The target was the ribonuclease E inhibitor RraB from Betaproteobacteria.

Target sequence: MQDTWPSDADGDVFRRLASDDFDFSMSHSIDFNVDFDSWPPSPDLVTVLKNQYPKLRVFEPRDGYRGYIQFVVDAKLTYELVMFVQSEVSALVRSYGGICESWGVMNK

Starting nanobody, numbered sequentially along the chain: QVQLQESGGGLVQAGGSLRLSCAASGSTSTINFMGWYRQAPGKEREQVAGIFRSGRTYYADSVKGRFTISRDNDTVYLQMNSLKPEDTAVYYCAARDKNGGVNYEEYAYWGQGTQVTVSS

Predicted structure:
């Protein structure tokens, strides 16, 4: 029950990281990705996101791949954090055709 | 760690229909997106359609209203209706891991491709 992650896709990522000896006690740069149903996103949205998440990059469509926005949160990685950020950002971007449903960390 | 197996390609007359399937196997619990790309001879590869684990879908403008993507567990289907000769291409299944890291594109998995040929 303690430190047990829920049986969902995000929980499975945490279990995978744990099996790879990820150090949850340290702060990490956590990348969150925002995908859109059409490109480009509103400049107003980009401004709002950058105000809340200053470490933000816009990745333009290229070589057949969709564009997306990526922002970074420097924190200890917890299930509660990634679920909170995905939920809050998804709510913010929904009216602009966006969704935040993936994230990543570099190991070491 | 993830293998993708496509099926359903073939030869069809213009105006006809085909249904492509892509079954994912291996460490699939963290896959958050599956989709279809296509590449015609002499052209660049393009994204055709995709579906997120949430159920949200994406379609290229060139296929909207004619193609429908759907998902049943770890299998994704592309129903292609009203096919045109310009839809002729090799169709590739692709998937992305939820933990995409710094370079979101680099964690894609690809199938071997299935040929779709639409004759007039």
């Amino acid at each position: 029950m303690q430190d047990t992650w829920p049986s969902d896709a995000d929980g499975d990522v945490f279990r995978r990281l744990a099996s790879d000896d990820f150090d949850f006690s340290m702060s990490h740069s956590i990348d969150f990705n925002v995908d859109f149903d059409s490109w480009p996103p509103s400049p107003d949205l980009v401004t709002v996101l950058k105000n809340q998440y200053p470490k933000l990059r816009v990745f333009e469509p290229r070589d057949g791949y969709r564009g997306y926005i990526q922002f970074v949160v420097d924190a200890k990685l917890t299930y509660e954090l990634v679920m909170f950020v995905q939920s809050e950002v998804s709510a913010l971007v929904r009216s602009y055709g966006g969704i935040c449903e993936s994230w990543g960390v570099m190991n070491k | 760690q993830v293998q993708l197996q496509e099926s359903g390609g073939g030869l069809v007359q213009a105006g006809g229909s085909l249904r492509l399937s892509c079954a994912a196997s291996g460490s699939t619990s963290t896959i958050n997106f599956m989709g279809w790309y296509r590449q015609a001879p002499g052209k660049e590869r393009e994204q055709v359609a995709g579906i997120f684990r949430s159920g949200r879908t994406y379609y290229a403008d060139s296929v909207k209203g004619r193609f429908t993507i759907s998902r049943d567990n770890d299998t994704v289907y592309l129903q292609m209706n009203s096919l045109k000769p310009e839809d002729t291409a090799v169709y590739y299944c692709a998937a992305r891991d939820k933990n995409g890291g710094v370079n979101y594109e680099e964690y894609a998995y690809w199938g071997q491709g299935t040929q779709v040929t639409v004759s007039s």

Every structure and effect described here came from a computed prediction of the interface, and none was measured.

The first step changed R to E at position 56 and E to L at position 105 of the binder; predicted affinity decreased relative to the starting design, which remained the reference. In CDR2, R56 had formed a salt bridge with target D37 and hydrogen bonds to the target backbone at G97 and G98. In CDR3, E105 had paired with target R62. The variant could not be placed reliably, but an acid near D37 and the removal of both ion pairs were plausible causes.

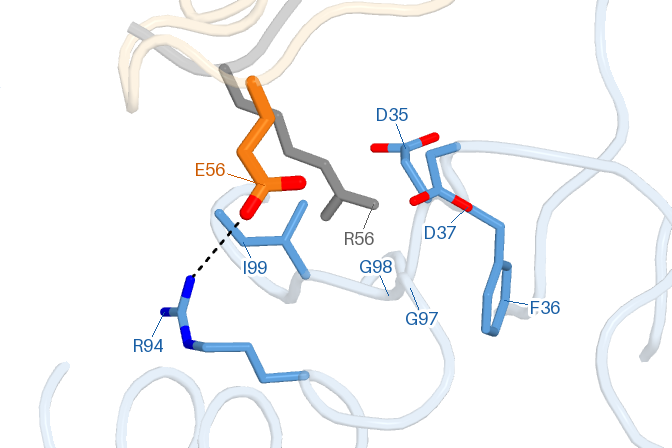
R to E at position 56 near target D37, G97 and G98, with the old side chain gray, the new one orange and target residues blue. The close-ups each come from a single predicted structure, whose polar contacts are dashed; the text goes by what most predictions agree on, which may be fewer bonds.

Changing F to W at position 33 and V to N at position 102 appeared to have no effect on predicted binding, and neither change was kept. Either ring at CDR1 position 33 lay against target R66, and either side chain at CDR3 position 102 touched target M106. The variant lost a backbone hydrogen bond to target D31 and the salt bridge to target R62 without evident net cost.

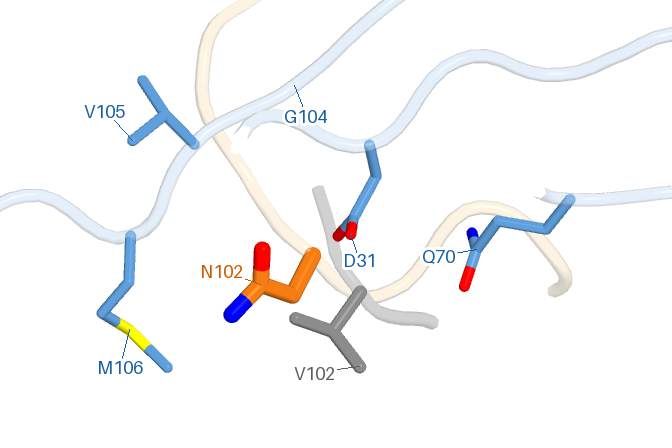
V to N at position 102, with target D31, Q70 and M106.

Placed in the reference, N to Y at position 99 and V to F at position 102 seemed favorable to modelled binding. Binder N99 had touched only target V13, whereas Y99 also reached target L17, W103 and G104 and hydrogen bonded to the backbone of V105. Binder F102 added packing against target D31. Covering more of the hydrophobic patch probably helped, although neither CDR3 change was tested alone. Both entered the reference.

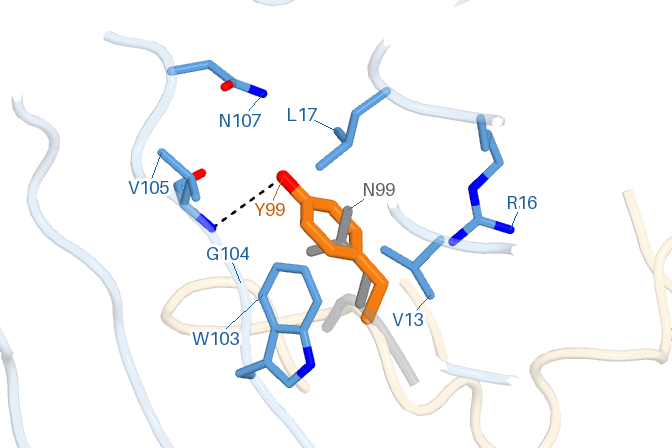
N to Y at position 99, with target V13, L17, W103 and V105.

Against this reference, F to Y at position 52, K to R at position 98 and Y to P at position 104 were together predicted to be far worse. The new Y52 hydrogen bonded to target R66. Binder R98 preserved the salt bridge to target D10, but both it and G100 lost their backbone pairing with target W103. Binder P104 gave up the tyrosine's contacts with target N33 and D35. Proline's restricted backbone or arginine's bulk may have distorted CDR3, and all three changes were dropped.

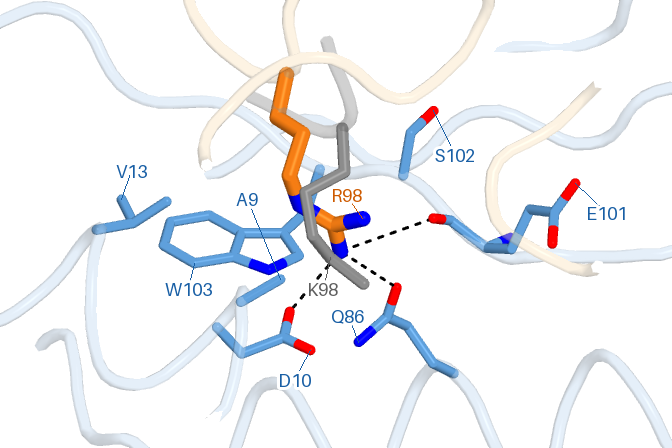
K to R at position 98, with target D10, Q86, E101 and W103.

The next variant carried F to Y at position 102 alone; its predicted affinity increased, and it became the reference. The phenylalanine had rested against target D31 and M106, while the tyrosine lay against target D35 and Y68 and hydrogen bonded to D35. The added hydroxyl presumably suited this acidic spot, even though binder Y104 lost its own bond to D35.

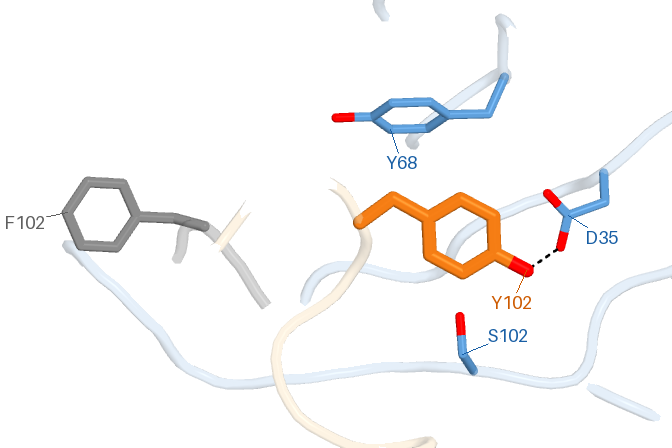
F to Y at position 102 near target D35 and Y68, with the old binder laid onto the new pose.

Changing F to Y at position 52, G to A at position 101 and Y to R at position 104 appeared to improve predicted binding greatly. Binder Y104 had been only grazing the target, but R104 formed salt bridges with target D35 and E101 and packed against N33 and Y68. In CDR2, Y52 added hydrogen bonds to target D35 and R66. Binder A101 touched target G104 and V105, where glycine had made no lasting contact. A positive charge and a hydroxyl plausibly complemented the acidic strands, though the credit could not be divided. All three were carried forward, and in this new reference binder Y102 lay against target M106.

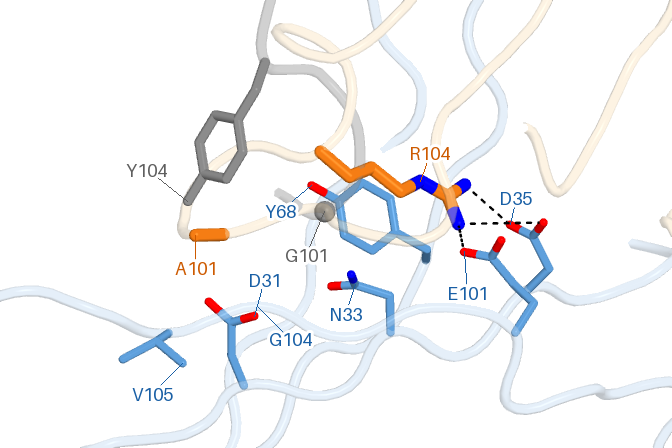
Y to R at position 104 and G to A at position 101 near target D35, E101 and V105, with the old binder laid onto the new pose.

Introducing T to W at position 30 and R to M at position 96 seemed highly unfavorable to computed binding, so the reference stood. Binder T30 had fitted against target helix residues D12 and V13 and hydrogen bonded to R16, while binder R96 had paired with target D35 and E101. No dependable pose emerged. Tryptophan may have crowded the helix, and neutral methionine could not have replaced the salt bridges.

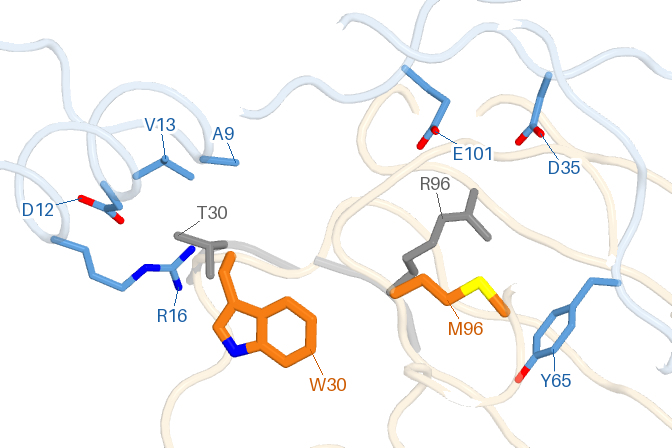
T to W at position 30 and R to M at position 96 near target D12, R16, D35 and E101, with the variant laid onto the earlier pose.

Compared with the reference, G to S at position 100 was predicted to be equivalent and was not adopted. Both residues paired with the backbone of target W103 and hydrogen bonded to target N33. The position apparently had room for a small side chain but gained nothing from this one.

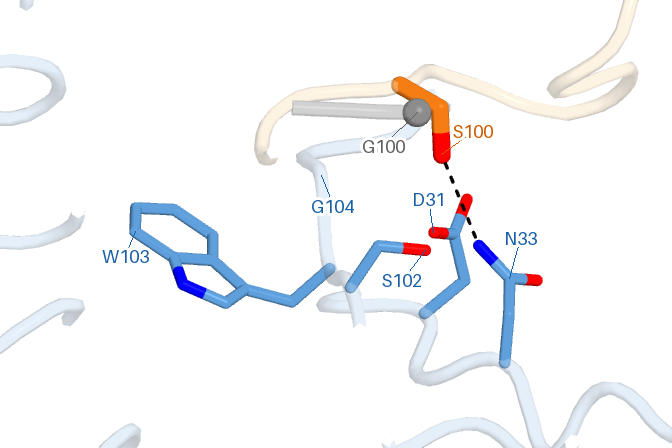
G to S at position 100, with target N33 and W103.

Another variant combined D to G at position 97, A to I at position 101 and Y to P at position 102; predicted affinity fell sharply, and it was discarded. The salt bridge from binder D97 to target R16 vanished, and P102 lacked the tyrosine's backbone hydrogen bonds to target D31 and Q70. The binder shifted, bringing I101 against target A9, D10 and V13. These new contacts apparently could not make up for a rearranged CDR3.

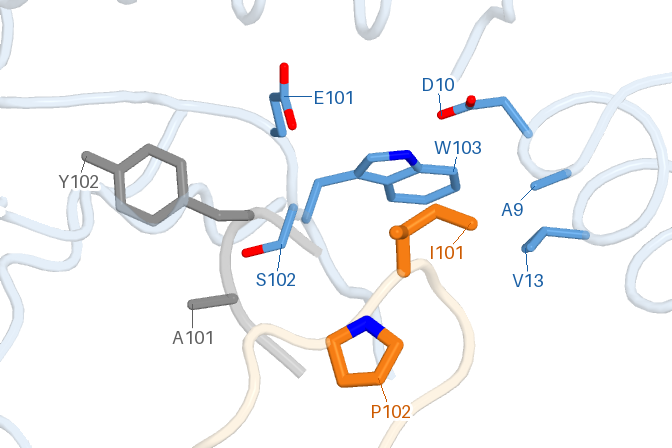
A to I at position 101 and Y to P at position 102 near target D10, V13 and W103, with the old binder laid onto the new pose.

On its own, Y to R at position 58 appeared to impair modelled binding severely, so the tyrosine stayed. This CDR2 ring had packed against target D37 and R66. Arginine gained a hydrogen bond to the backbone of target F36 but put a positive charge beside R66. Repulsion and the loss of the ring were likely explanations.

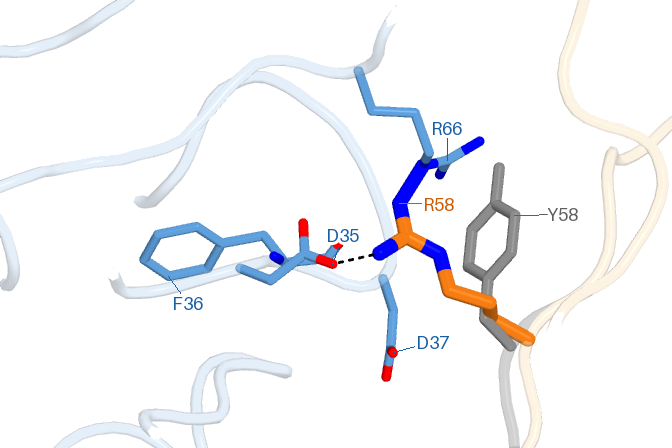
Y to R at position 58, with target F36, D37 and R66.

In the reference, T to F at position 57 and Y to E at position 102 seemed strongly unfavorable to predicted binding, and both were set aside. The direct contacts did not explain this: position 57 still only brushed target D37, and binder E102 kept the contacts with target D31, Q70 and M106. An extra acid near D31 may have been costly, and some contacts elsewhere were lost, including the bond from binder N32 to the side chain of target E101.

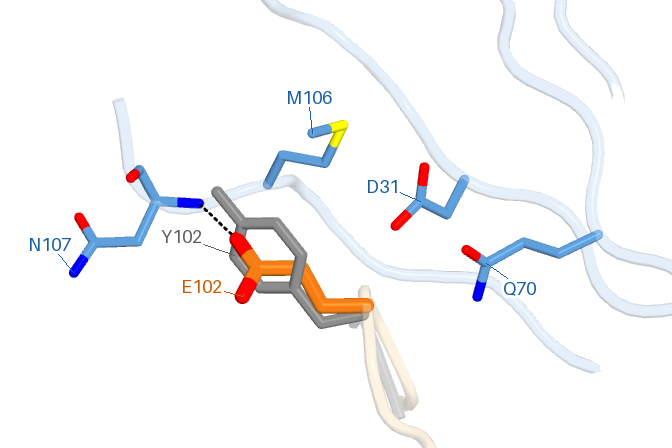
Y to E at position 102, with target D31, Q70 and M106.

The step with N to I at position 32, Y to V at position 102 and R to Y at position 104 was computed to be worse than the reference, which was retained. Binder I32 offered only packing where asparagine had hydrogen bonded to target E101, while V102 still touched target M106. Binder Y104 hydrogen bonded to target D35 but could not reproduce arginine's salt bridges. The target's acids were probably less well matched as a result.

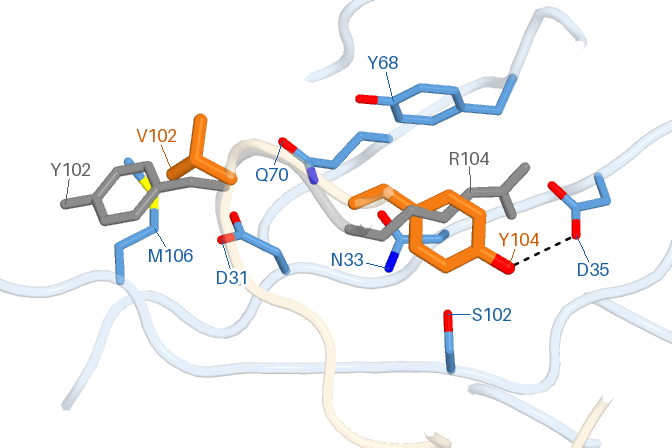
R to Y at position 104 and Y to V at position 102, with target N33, D35, Y68 and M106.

With R to W at position 53, R to L at position 96 and R to F at position 104, expected affinity dropped steeply, and the reference was unchanged. Binder R53 had scarcely reached target A9, but R96 and R104 had each paired with target D35 and E101. The variant's placement was uncertain. Presumably the hydrophobic replacements left those carboxylates without charged partners.

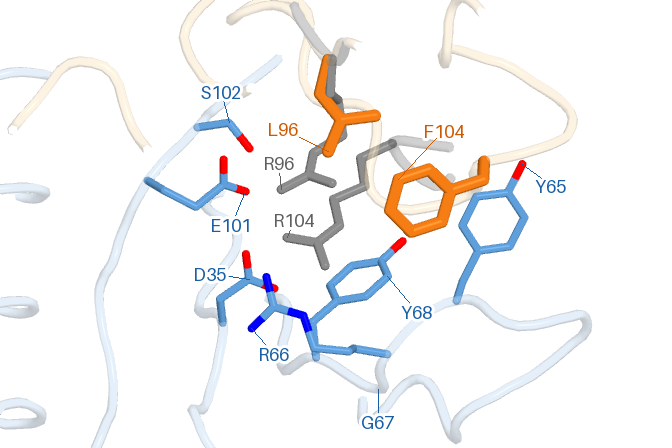
R to F at position 104 and R to L at position 96 near target D35, Y68 and E101, with the variant laid onto the earlier pose.

Changing T to F at position 30 and K to I at position 98 appeared to weaken predicted binding greatly, and neither was kept. Binder K98 had formed a salt bridge with target D10 and hydrogen bonds to target Q86 and the backbone of E101 and W103. In a shifted pose, I98 and F30 both settled on target V13 and L17, and threonine's bond to target R16 was gone. Nonpolar packing seemed a poor substitute for that polar network.

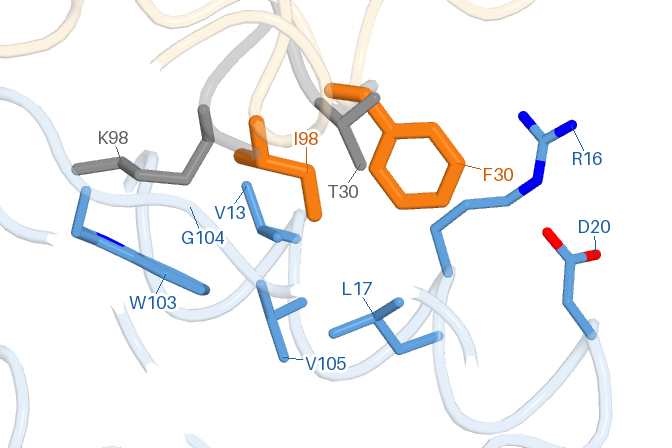
K to I at position 98 and T to F at position 30 near target V13, R16 and L17, with the old binder laid onto the new pose.

Placed alone in the reference, F to Q at position 33 seemed unfavorable to computed binding and was rejected. The phenylalanine had only skimmed target R66, whereas glutamine hydrogen bonded to target D35 and R66. However, binder Y52 lost its hold on D35, suggesting that the new bonds displaced a more useful interaction.

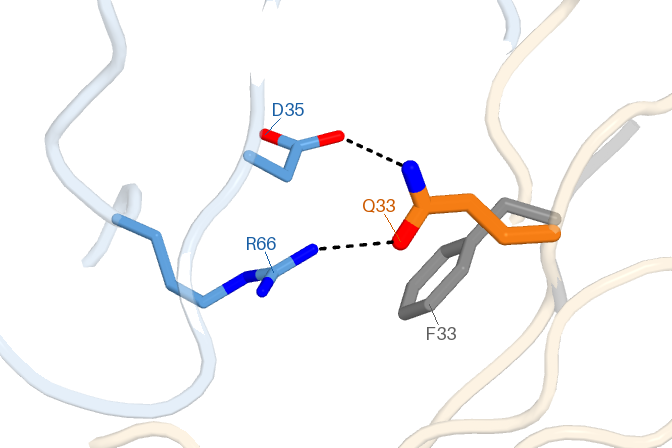
F to Q at position 33, with target D35 and R66.

Set against the reference, T to S at position 30, R to G at position 56 and R to S at position 104 gave a worse prediction and went no further. Binder S30 kept the hydrogen bond to target R16 but lost threonine's packing on target D12 and V13. Neither G56 nor S104 of the binder engaged the target consistently, probably because they lacked the reach and charge that had connected the arginines to the target's acids.

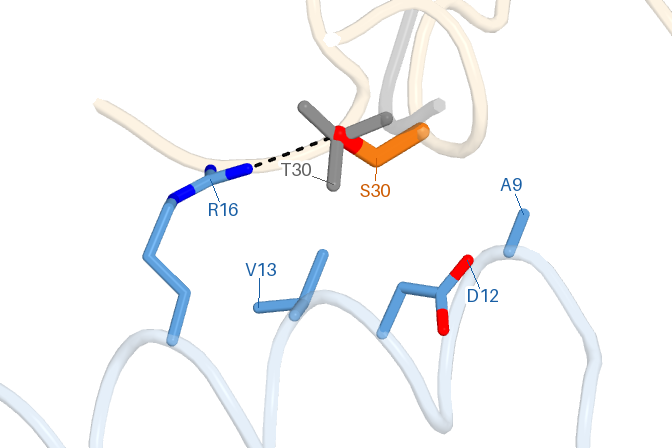
T to S at position 30, with target D12, V13 and R16.

A further variant had Y to M at position 52 and R to K at position 104; predicted affinity decreased, and the reference held. The pose moved, and binder M52 touched only target E101, losing the hydrogen bonds to target D35 and R66. Binder K104 formed no salt bridge despite its charge. Arginine's broad guanidinium group may have spanned the acids better, although the loss of Y52 could also have caused the shift.

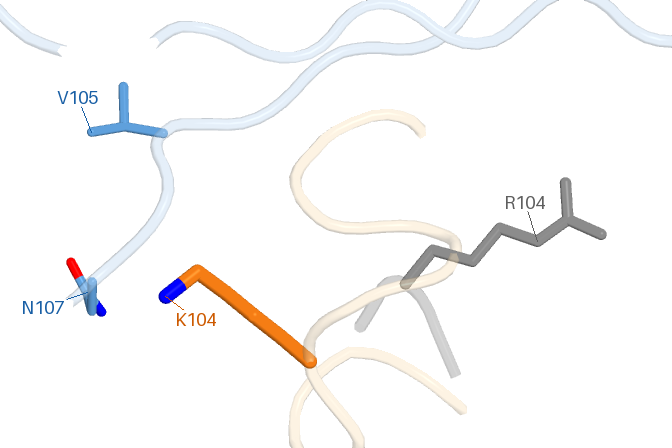
R to K at position 104 near target V105 and N107, with the old binder laid onto the new pose.

Changing K to R at position 98 and Y to F at position 99 appeared to impair predicted binding severely, and both were dropped. Binder F99 kept the tyrosine's packing but, without the hydroxyl, lost the bond to the backbone of target V105. Binder R98 retained lysine's polar contacts, while nearby R96 lost its salt bridge to target E101. These modest differences only partly explained so large an effect, and neither change could be singled out.

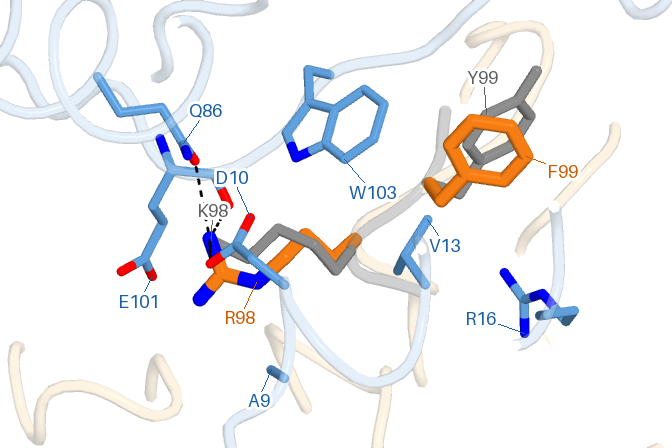
K to R at position 98 and Y to F at position 99, with target D10, V13, Q86 and W103.

The best design overall came from the sixth step and was predicted to bind far better than the start. It carried F to Y at position 52, N to Y at position 99, G to A at position 101, V to Y at position 102 and Y to R at position 104.

Final sequence: QVQLQESGGGLVQAGGSLRLSCAASGSTSTINFMGWYRQAPGKEREQVAGIYRSGRTYYADSVKGRFTISRDNDTVYLQMNSLKPEDTAVYYCAARDKYGAYNREEYAYWGQGTQVTVSS

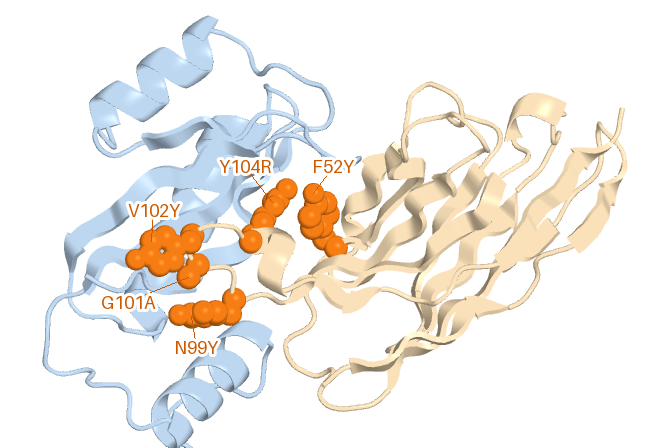
The whole final complex, with the target pale blue, the binder pale orange and the side chains that differ from the start as orange spheres.

The predictions favored a binder that met the target's acids with well-placed positive charges and hydrogen bond donors. On the binder, that meant arginines at 96 and 104, tyrosine at 52 and asparagine at 32 around target D35 and E101, arginine at 56 for target D37, and lysine at 98 for target D10. They also favored a CDR3 whose backbone paired with target W103, with tyrosine at 99 over the hydrophobic patch, small residues at 100 and 101, and tyrosine in preference to phenylalanine at 102. Binder T30 and D97 held target R16, and aromatic rings at 33 and 58 did better than the polar replacements tried near target R66.

The predictions disfavored arginine at binder position 58 and glutamine at 33, each tested alone. With less certainty, because the changes came in groups, they disfavored acids at 56 or 102, proline at 102 or 104, large rings at 30, and neutral replacements for the salt-bridging residues. Even variants with conservative swaps at 98, 99 or 104 fared worse, suggesting that this target called for the right side chain shape and hydrogen bonding as well as the right charge.